# Fitting a helical minibinder to the loops of a pentapeptide repeat protein

A surface made of polar loops is awkward to bind. Its carboxylates, hydroxyls and exposed backbone are already well served by water, so a binder must replace that water with partners of suitable charge and geometry. The target here, a pentapeptide repeat protein from the Terrabacteria group, presented such a surface.

Target sequence: MKKLQILQAYASGQRDFQQAALHQADLEEVNLQQANLSSADLSSADLSHANLSGANLSRANLSNADLTNADLRSADLSEVNLIGANLSGAKLGRANLFQADLRSAILTDADFTGANLEDVDLSGADLSGTNLRTAELSKAASSHGVSRRWVSWSGH

Starting minibinder: SEAATRAFLAKALVLMSNQHKRMIDQGILRSLPEIKKLMNENMVMIKRKLRKRGVSEEDAEEYVKDLYRKLKARIMKHLEERAKQ

Backbone model:
């Protein structure tokens, strides 16, 4: 689906892009906030600078996608495949990442404030400059505690 | 500018190299065909970004060919180093 076609469909009120076949799609800077992209194939797509705030991306395949500086605040990313994805500078505030696969993802300078990171796989991820520890500490501080187990785990 | 393009490509090379190395080390990329497939997908994305920066189709192809060669060399070096362990 070409960028212009997606923008036109979205502008006309279409929000349901469930299971869309968007492998390697050029979606740079698109506004798809609040869209239903659940189970979509977005592998290797360019979503840099896209507005995906509040979108449903649950169970989507975003492996190797470029999400540089994307807005994913309050998005549903539960069970998403983000293996090898570039999330540099992404805004993930209050995103639901429950059971997301982030193995080998690039997360440099990403903002995870208030994100749900339960059961996330971060093996091999680049966490340089993230507030991931801060997000975990903020989450733990919001629940009135910081787990020593979690801090030790993210340090290894 | 040509300087900005070279800086973009240098950064892209580091990011893609690290992506491949991490995925190899995590057992996600398990064969040369899988590695090459991801390399090619990355080159498609980089070429699109170069074109959007005003780089001609011909120049973008040449930049991508050079980038592919450099990336392949870094990945093959990583595989060689792993084989020594």
């Amino acid at each position: 689906m070409k960028k212009l076609q997606i923008l036109q469909a979205y502008a006309s009120g279409q929000r349901d892009f469930q299971q869309a076949a968007l492998h390697q799609a050029d979606l740079e800077e698109v506004n798809l906030q609040q869209a239903n992209l659940s189970s979509a194939d977005l592998s290797s797509a360019d979503l840099s600078h896209a507005n995906l705030s509040g979108a449903n991306l649950s169970r989507a395949n975003l492996s190797n996608a470029d999400l540089t500086n994307a807005d994913l605040r309050s998005a549903d990313l539960s069970e998403v495949n983000l293996i090898g994805a570039n999330l540099s500078g992404a805004k993930l505030g209050r995103a639901n990442l429950f059971q997301a696969d982030l193995r080998s993802a690039i997360l440099t300078d990403a903002d995870f404030t208030g994100a749900n990171l339960e059961d996330v796989d971060l093996s091999g991820a680049d966490l340089s400059g993230t507030n991931l520890r801060t997000a975990e500490l903020s989450k733990a501080a919001s629940s009135h505690g910081v787990s020593r187990r979690w801090v030790s785990w993210s340090g290894h | 500018s040509e300087a900005a393009t070279r800086a973009f490509l240098a950064k892209a090379l580091v990011l893609m190299s690290n992506q491949h190395k991490r995925m190899i080390d995590q057992g996600i990329l398990r064969s040369l065909p899988e590695i090459k497939k991801l390399m090619n997908e990355n080159m498609v994305m980089i070429k699109r970004k170069l074109r959007k920066r005003g780089v001609s189709e011909e120049d973008a192809e040449e930049y991508v060919k050079d980038l592919y060669r450099k990336l392949k060399a870094r990945i093959m070096k990583h595989l060689e180093e792993r084989a020594k362990q």

All structures and binding effects described here were predicted by computation, and none was measured.

In the starting model, the binder's first helix lay across the target loops bearing Gly84, Ser104 and Gly124. Its second helix ran past target Asn64 and Ser44 toward an acidic patch of Asp26, Glu28, Asp46 and Asp66. Each candidate carried substitutions in the binder and was compared with the incumbent, the best design up to that point.

## 1. Arg48→His

Arg48→His, in the second helix, reduced predicted binding. The arginine had hydrogen-bonded to the backbone of target Gln24 and rested against Asp26, whereas histidine made no lasting contact. Shorter and mostly neutral, it probably could not reach this acidic edge of the site.

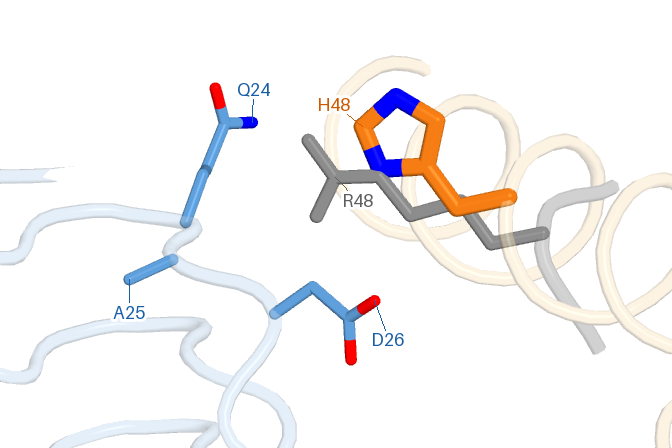
Arg48→His beside target Gln24, Ala25 and Asp26, with the old side chain gray, the new one orange and target residues blue. These views use one predicted model apiece and draw its polar contacts as dashes; only those that persist from model to model count as bonds in the text.

## 2. Arg22→Phe

With Arg22→Phe, in the first helix, predicted binding was essentially unchanged. The position kept its backbone hydrogen bond to target Ser104 but lost a salt bridge with Asp126 and a hydrogen bond to the Gly124 backbone. The ring instead lay against Ser104, Ile106 and Asp126, and binder Gln19 gained contact with target Gly84. New packing apparently offset the lost polar interactions, and the incumbent stayed.

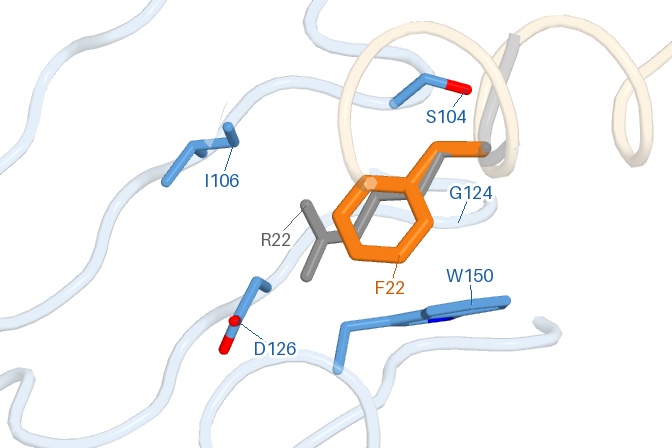
Arg22→Phe near target Ser104, Ile106, Gly124 and Asp126, with the old binder superimposed on the new pose.

## 3. Glu41→Gln and Arg48→Lys

Together, Glu41→Gln and Arg48→Lys sharply reduced predicted binding, and the candidate could not be placed reliably on the target. In the incumbent, Glu41 hydrogen-bonded to target Ser44, and both second-helix residues touched Gln24. The substitutions looked conservative, but this candidate could not show how much each mattered.

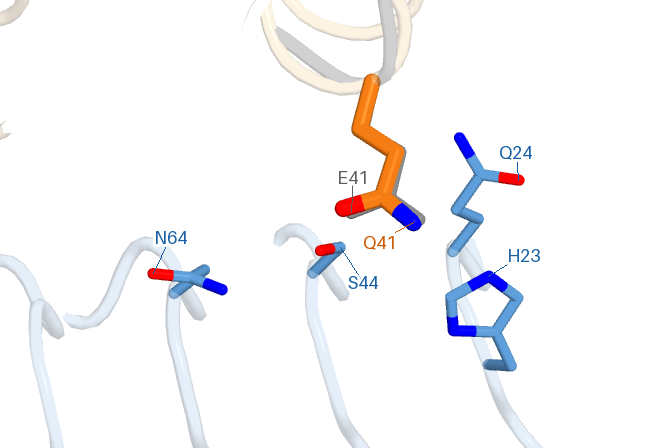
Glu41→Gln near target His23, Gln24, Ser44 and Asn64, with the candidate overlaid on the earlier design's pose.

## 4. Arg22→Ile

Predicted binding fell with Arg22→Ile. Isoleucine touched target Ser104 and Gly124 but kept neither of arginine's hydrogen bonds, nor its salt bridge. The small branched side chain seemed to offer less in return than the broad phenylalanine ring had.

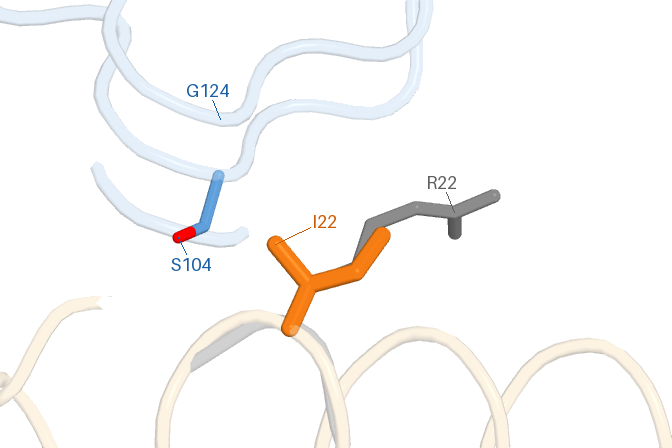
Arg22→Ile beside target Ser104 and Gly124, with the old binder superimposed on the new pose.

## 5. Leu15→Phe and Lys49→Ile

Combining Leu15→Phe with Lys49→Ile greatly reduced predicted binding and left no dependable model of the complex. Leu15, in the first helix, had only grazed target Asn86 and Ile106. Lys49, in the second, had formed salt bridges with target Asp46 and Asp66 and a hydrogen bond with Ser48. Losing that network was a plausible cause, although the two substitutions were not separated here.

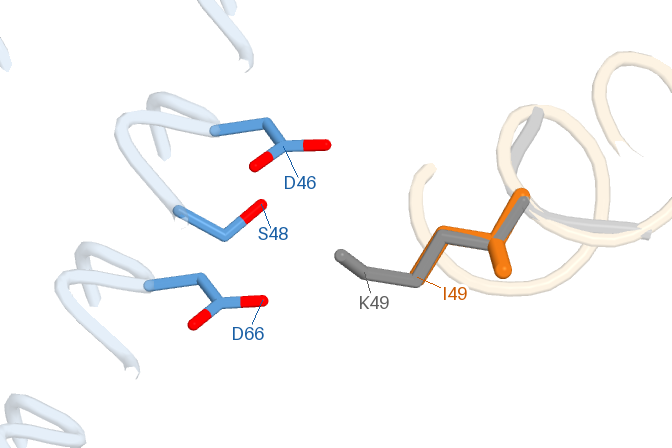
Lys49→Ile near target Asp46, Ser48 and Asp66, with the candidate overlaid on the earlier design's pose.

## 6. Arg48→Lys

On its own, Arg48→Lys reduced predicted binding severely. Lysine preserved the positive charge and the hydrogen bond to the target's Gln24 backbone, yet no longer rested on Asp26. This suggested a role for arginine's flat guanidinium group, though the contacts did not explain why lysine fared worse than histidine. This substitution alone could have accounted for the result of candidate 3.

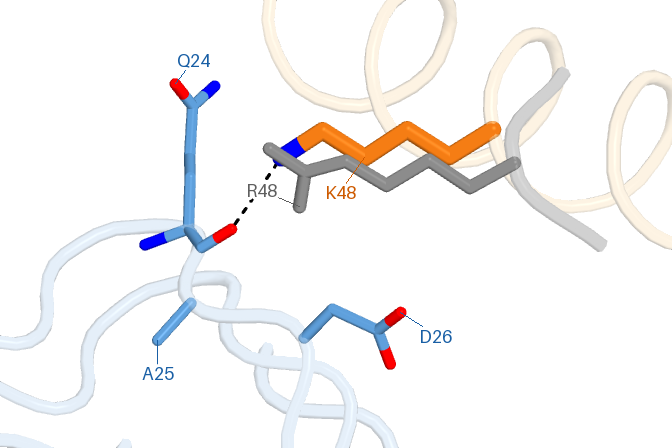
Arg48→Lys beside target Gln24, Ala25 and Asp26.

## 7. Met23→Arg

Met23→Arg, in the first helix, brought a large reduction in predicted binding. Arginine retained methionine's contact with target Gly84 and added a hydrogen bond to Asn64, but binder Arg22 lost its backbone hydrogen bond to target Ser104. A bulky charged group may have been hard to accommodate so close to the loops.

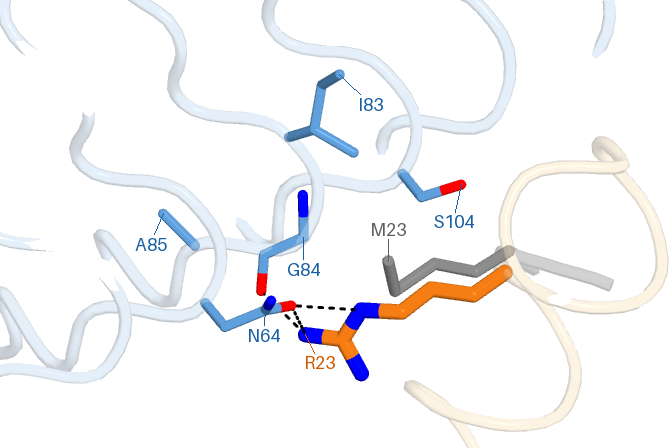
Arg23 in place of Met23 among target Asn64, Ile83, Gly84 and Ser104.

## 8. Arg22→Gln

Arg22→Gln improved predicted binding. Glutamine gave up the salt bridge with target Asp126 and the backbone hydrogen bond to Ser104, but it packed against Ser104 and Gly124 and still hydrogen-bonded to the Gly124 backbone. The charge was evidently dispensable. A neutral amide may have suited this spot by combining close packing with a side-chain hydrogen bond, which neither phenylalanine nor isoleucine could supply. This candidate became the incumbent.

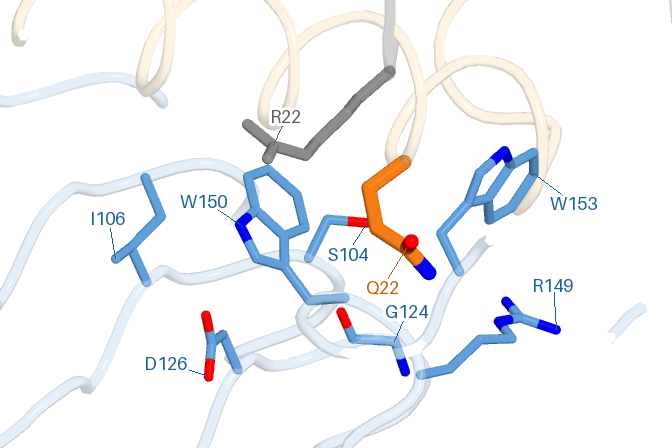
Arg22→Gln near target Ser104, Ile106, Gly124 and Asp126.

## 9. Gln26→Gly

Predicted binding dropped steeply with Gln26→Gly. The glutamine, late in the first helix, had covered target Ser123 and Gly124. Glycine held no contact there, and binder Gln22 also came away from target Ser104. Removing the side chain probably cost both surface coverage and helix stability, since glycine favors a flexible backbone.

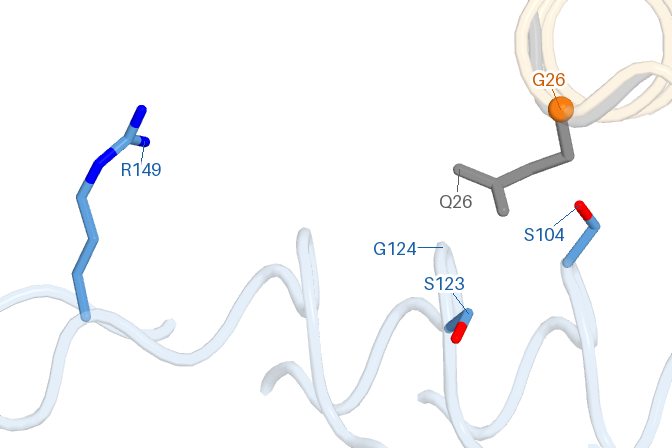
Gln26→Gly beside target Ser104, Ser123 and Gly124.

## 10. Met23→Ile and Leu38→Gln

The candidate carrying Met23→Ile and Leu38→Gln showed reduced predicted binding. Isoleucine only brushed target Gly84, where methionine had packed, while Gln38 in the second helix kept leucine's contact with target Asn64. Binder Asn42 gained a hydrogen bond to Asn64, binder Met45 traded target Asp46 for Ser44, and binder Gln26 left target Gly124. A poorer fit at position 23 was plausible, but neither substitution was tested alone.

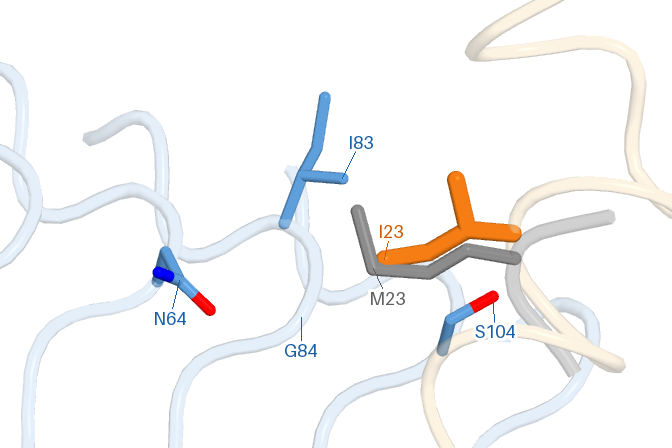
Met23→Ile among target Asn64, Ile83, Gly84 and Ser104.

## 11. Gln26→Arg

Gln26→Arg lowered predicted binding. Arginine covered target Ser123 and Gly124 as glutamine had, and binder Gln19 even gained contacts with target Gly84, Ser104 and Ile106. The contacts therefore did not explain the loss. One possibility was that this uncharged loop segment offered little compensation for partly burying a charge.

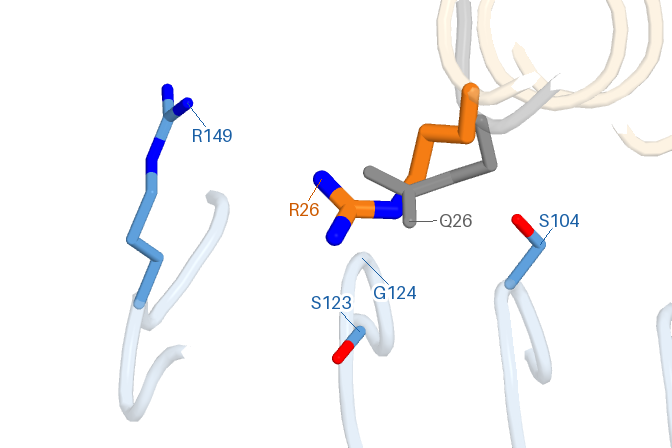
Gln26→Arg beside target Ser104, Ser123 and Gly124.

## 12. Asn42→Arg

Predicted binding improved with Asn42→Arg, in the second helix. Asparagine had made no persistent contact, whereas arginine packed against target Asn64 and hydrogen-bonded to the backbones of both Asn64 and Gly84. Binder Gln19 also gained packing against target Gly84 and Ile106 and a hydrogen bond to the Ser104 backbone. Arginine's length and multiple donors probably let it bridge two neighboring loops. The new incumbent carried both Gln22 and Arg42.

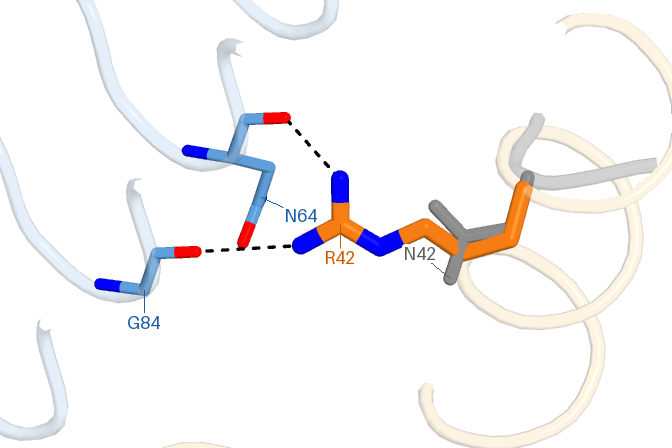
Asn42→Arg beside target Asn64 and Gly84.

## 13. Lys49→Ile

Tested singly, Lys49→Ile strongly reduced predicted binding. Both salt bridges, to target Asp46 and Asp66, vanished along with the hydrogen bond to Ser48, and binder Arg48 lost its bond to the target's Gln24 backbone. A hydrocarbon side chain presumably left the paired carboxylates without a partner, which supported the reading of candidate 5.

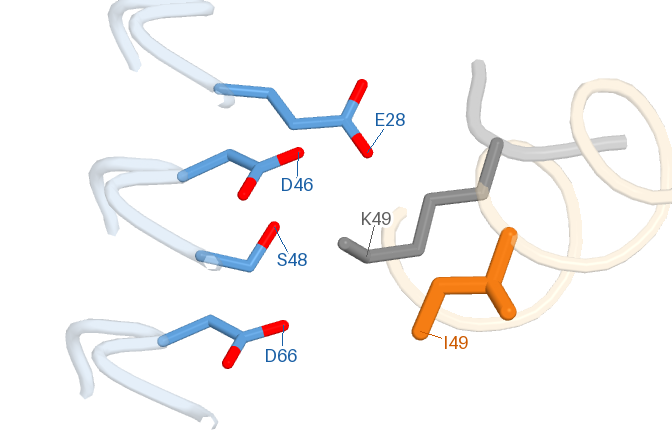
Lys49→Ile near target Glu28, Asp46, Ser48 and Asp66.

## 14. Glu41→Asp and Lys49→Met

Glu41→Asp with Lys49→Met left predicted binding much reduced. Aspartate kept the hydrogen bond to target Ser44 and added one to Gln24, while methionine merely skimmed Asp66. New hydrogen bonds from binder Gln26 to target Ser104 and Ser123 did not rescue the candidate. Methionine approximates lysine's shape without its charge, so the lost salt bridges were the likelier cause, although a cost from Asp41 could not be excluded.

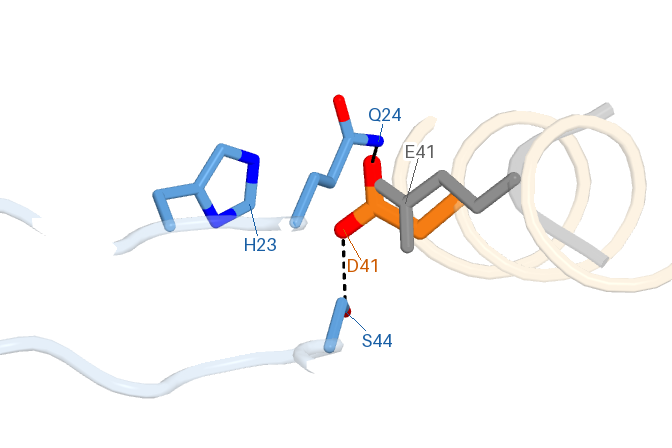
Glu41→Asp beside target His23, Gln24 and Ser44.

## 15. Arg48→Leu

Arg48→Leu reduced predicted binding. Leucine maintained neither the hydrogen bond to target Gln24 nor the contact with Asp26, and the binder shifted on the target. Histidine, lysine and leucine had all lost the Asp26 contact, suggesting that arginine's reach and shape mattered together.

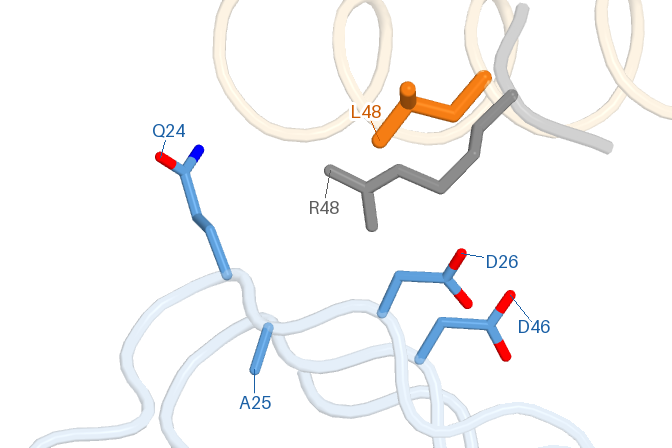
Arg48→Leu near target Gln24, Ala25, Asp26 and Asp46.

## 16. Glu41→Phe

A marked reduction in predicted binding followed Glu41→Phe. The ring packed against target Gln24 and Ser44 but could not replace glutamate's hydrogen bond to Ser44. Binder Arg48 exchanged its bond to target Gln24 for salt bridges with Asp26 and Asp46, while binder Gln22 and Gln26 both lost touch with target Gly124. The bulky ring may have disturbed the seating of both helices.

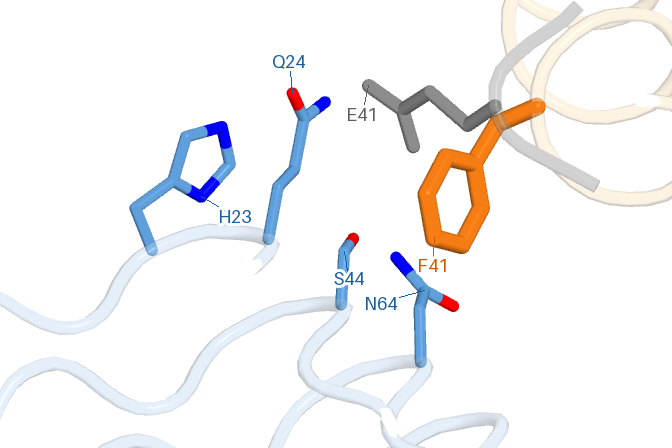
Glu41→Phe among target His23, Gln24, Ser44 and Asn64.

## 17. Met39→Gln and Lys72→Leu

Met39→Gln in the second helix and Lys72→Leu in the third together improved predicted binding. Neither position made sustained contact with the target, before or after. Binder Glu41 gained a hydrogen bond to target His23 and packing against Gln24, while binder Gln26 lost contact with target Gly124. The benefit was probably indirect, perhaps through the arrangement of the helices, and could not be assigned to either substitution. Both were carried forward.

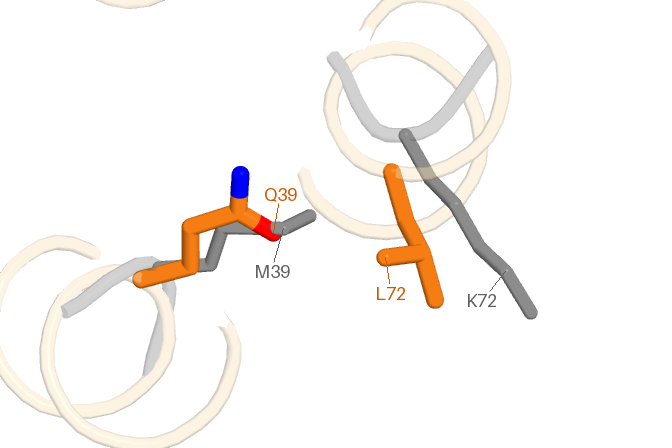
Met39→Gln and Lys72→Leu, with no target residue near enough to be drawn.

## 18. Lys52→Ala

With Lys52→Ala, in the second helix, predicted binding was reduced. Alanine removed a close approach to the like-charged target Lys3, but also the salt bridges with Asp26 and Glu28, and binder Arg42 ceased to pack against target Asn64. The attraction to the carboxylates had apparently outweighed the repulsion, and the incumbent was retained.

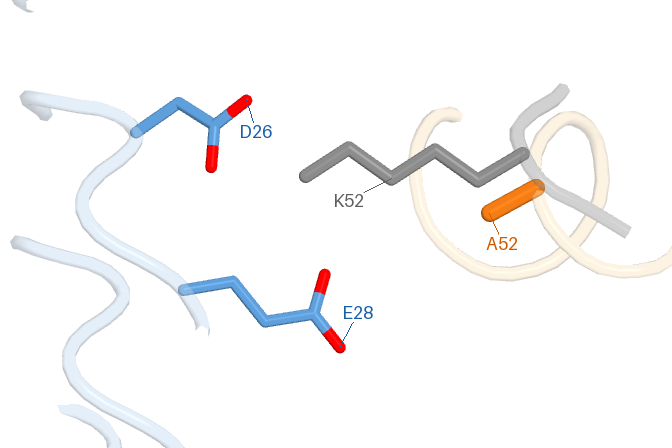
Lys52→Ala beside target Asp26 and Glu28.

## The final design

Candidate 17 was the best overall, carrying Arg22→Gln, Met39→Gln, Asn42→Arg and Lys72→Leu. Its predicted binding was greatly improved over the starting design, and its interface was modelled with confidence.

Final sequence: SEAATRAFLAKALVLMSNQHKQMIDQGILRSLPEIKKLQNERMVMIKRKLRKRGVSEEDAEEYVKDLYRKLLARIMKHLEERAKQ

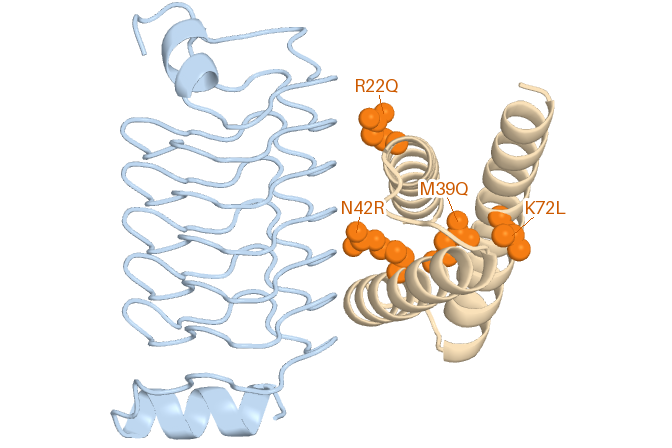
The final complex, with the target pale blue, the binder pale orange and side chains that differ from the start as orange spheres.

## What the predictions favored at this site

At the target's acidic patch, the predictions favored long, positively charged binder side chains: Lys49 between Asp46 and Asp66, Lys52 against Asp26 and Glu28, and specifically arginine at position 48, over Asp26. Nearby, binder Glu41 supplied hydrogen-bond acceptors for target His23 and Ser44.

Along the uncharged loops, they favored side chains that fitted closely or bonded to exposed backbone. Binder Arg42 linked target Asn64 and Gly84, and binder Gln19 linked Gly84 and Ser104. Neutral Gln22, Met23 and Gln26 covered target Gly124, Gly84 and Ser123, respectively. Binder Leu15, Ile28, Leu38 and Met45 added packing, although none was varied alone.

The substitutions to avoid, on these predictions, were those that removed charge opposite the acidic patch, replaced Arg48 even with lysine, or put an aromatic ring at position 41. Isoleucine at 22, arginine at 23 or 26, and glycine at 26 were also disfavored.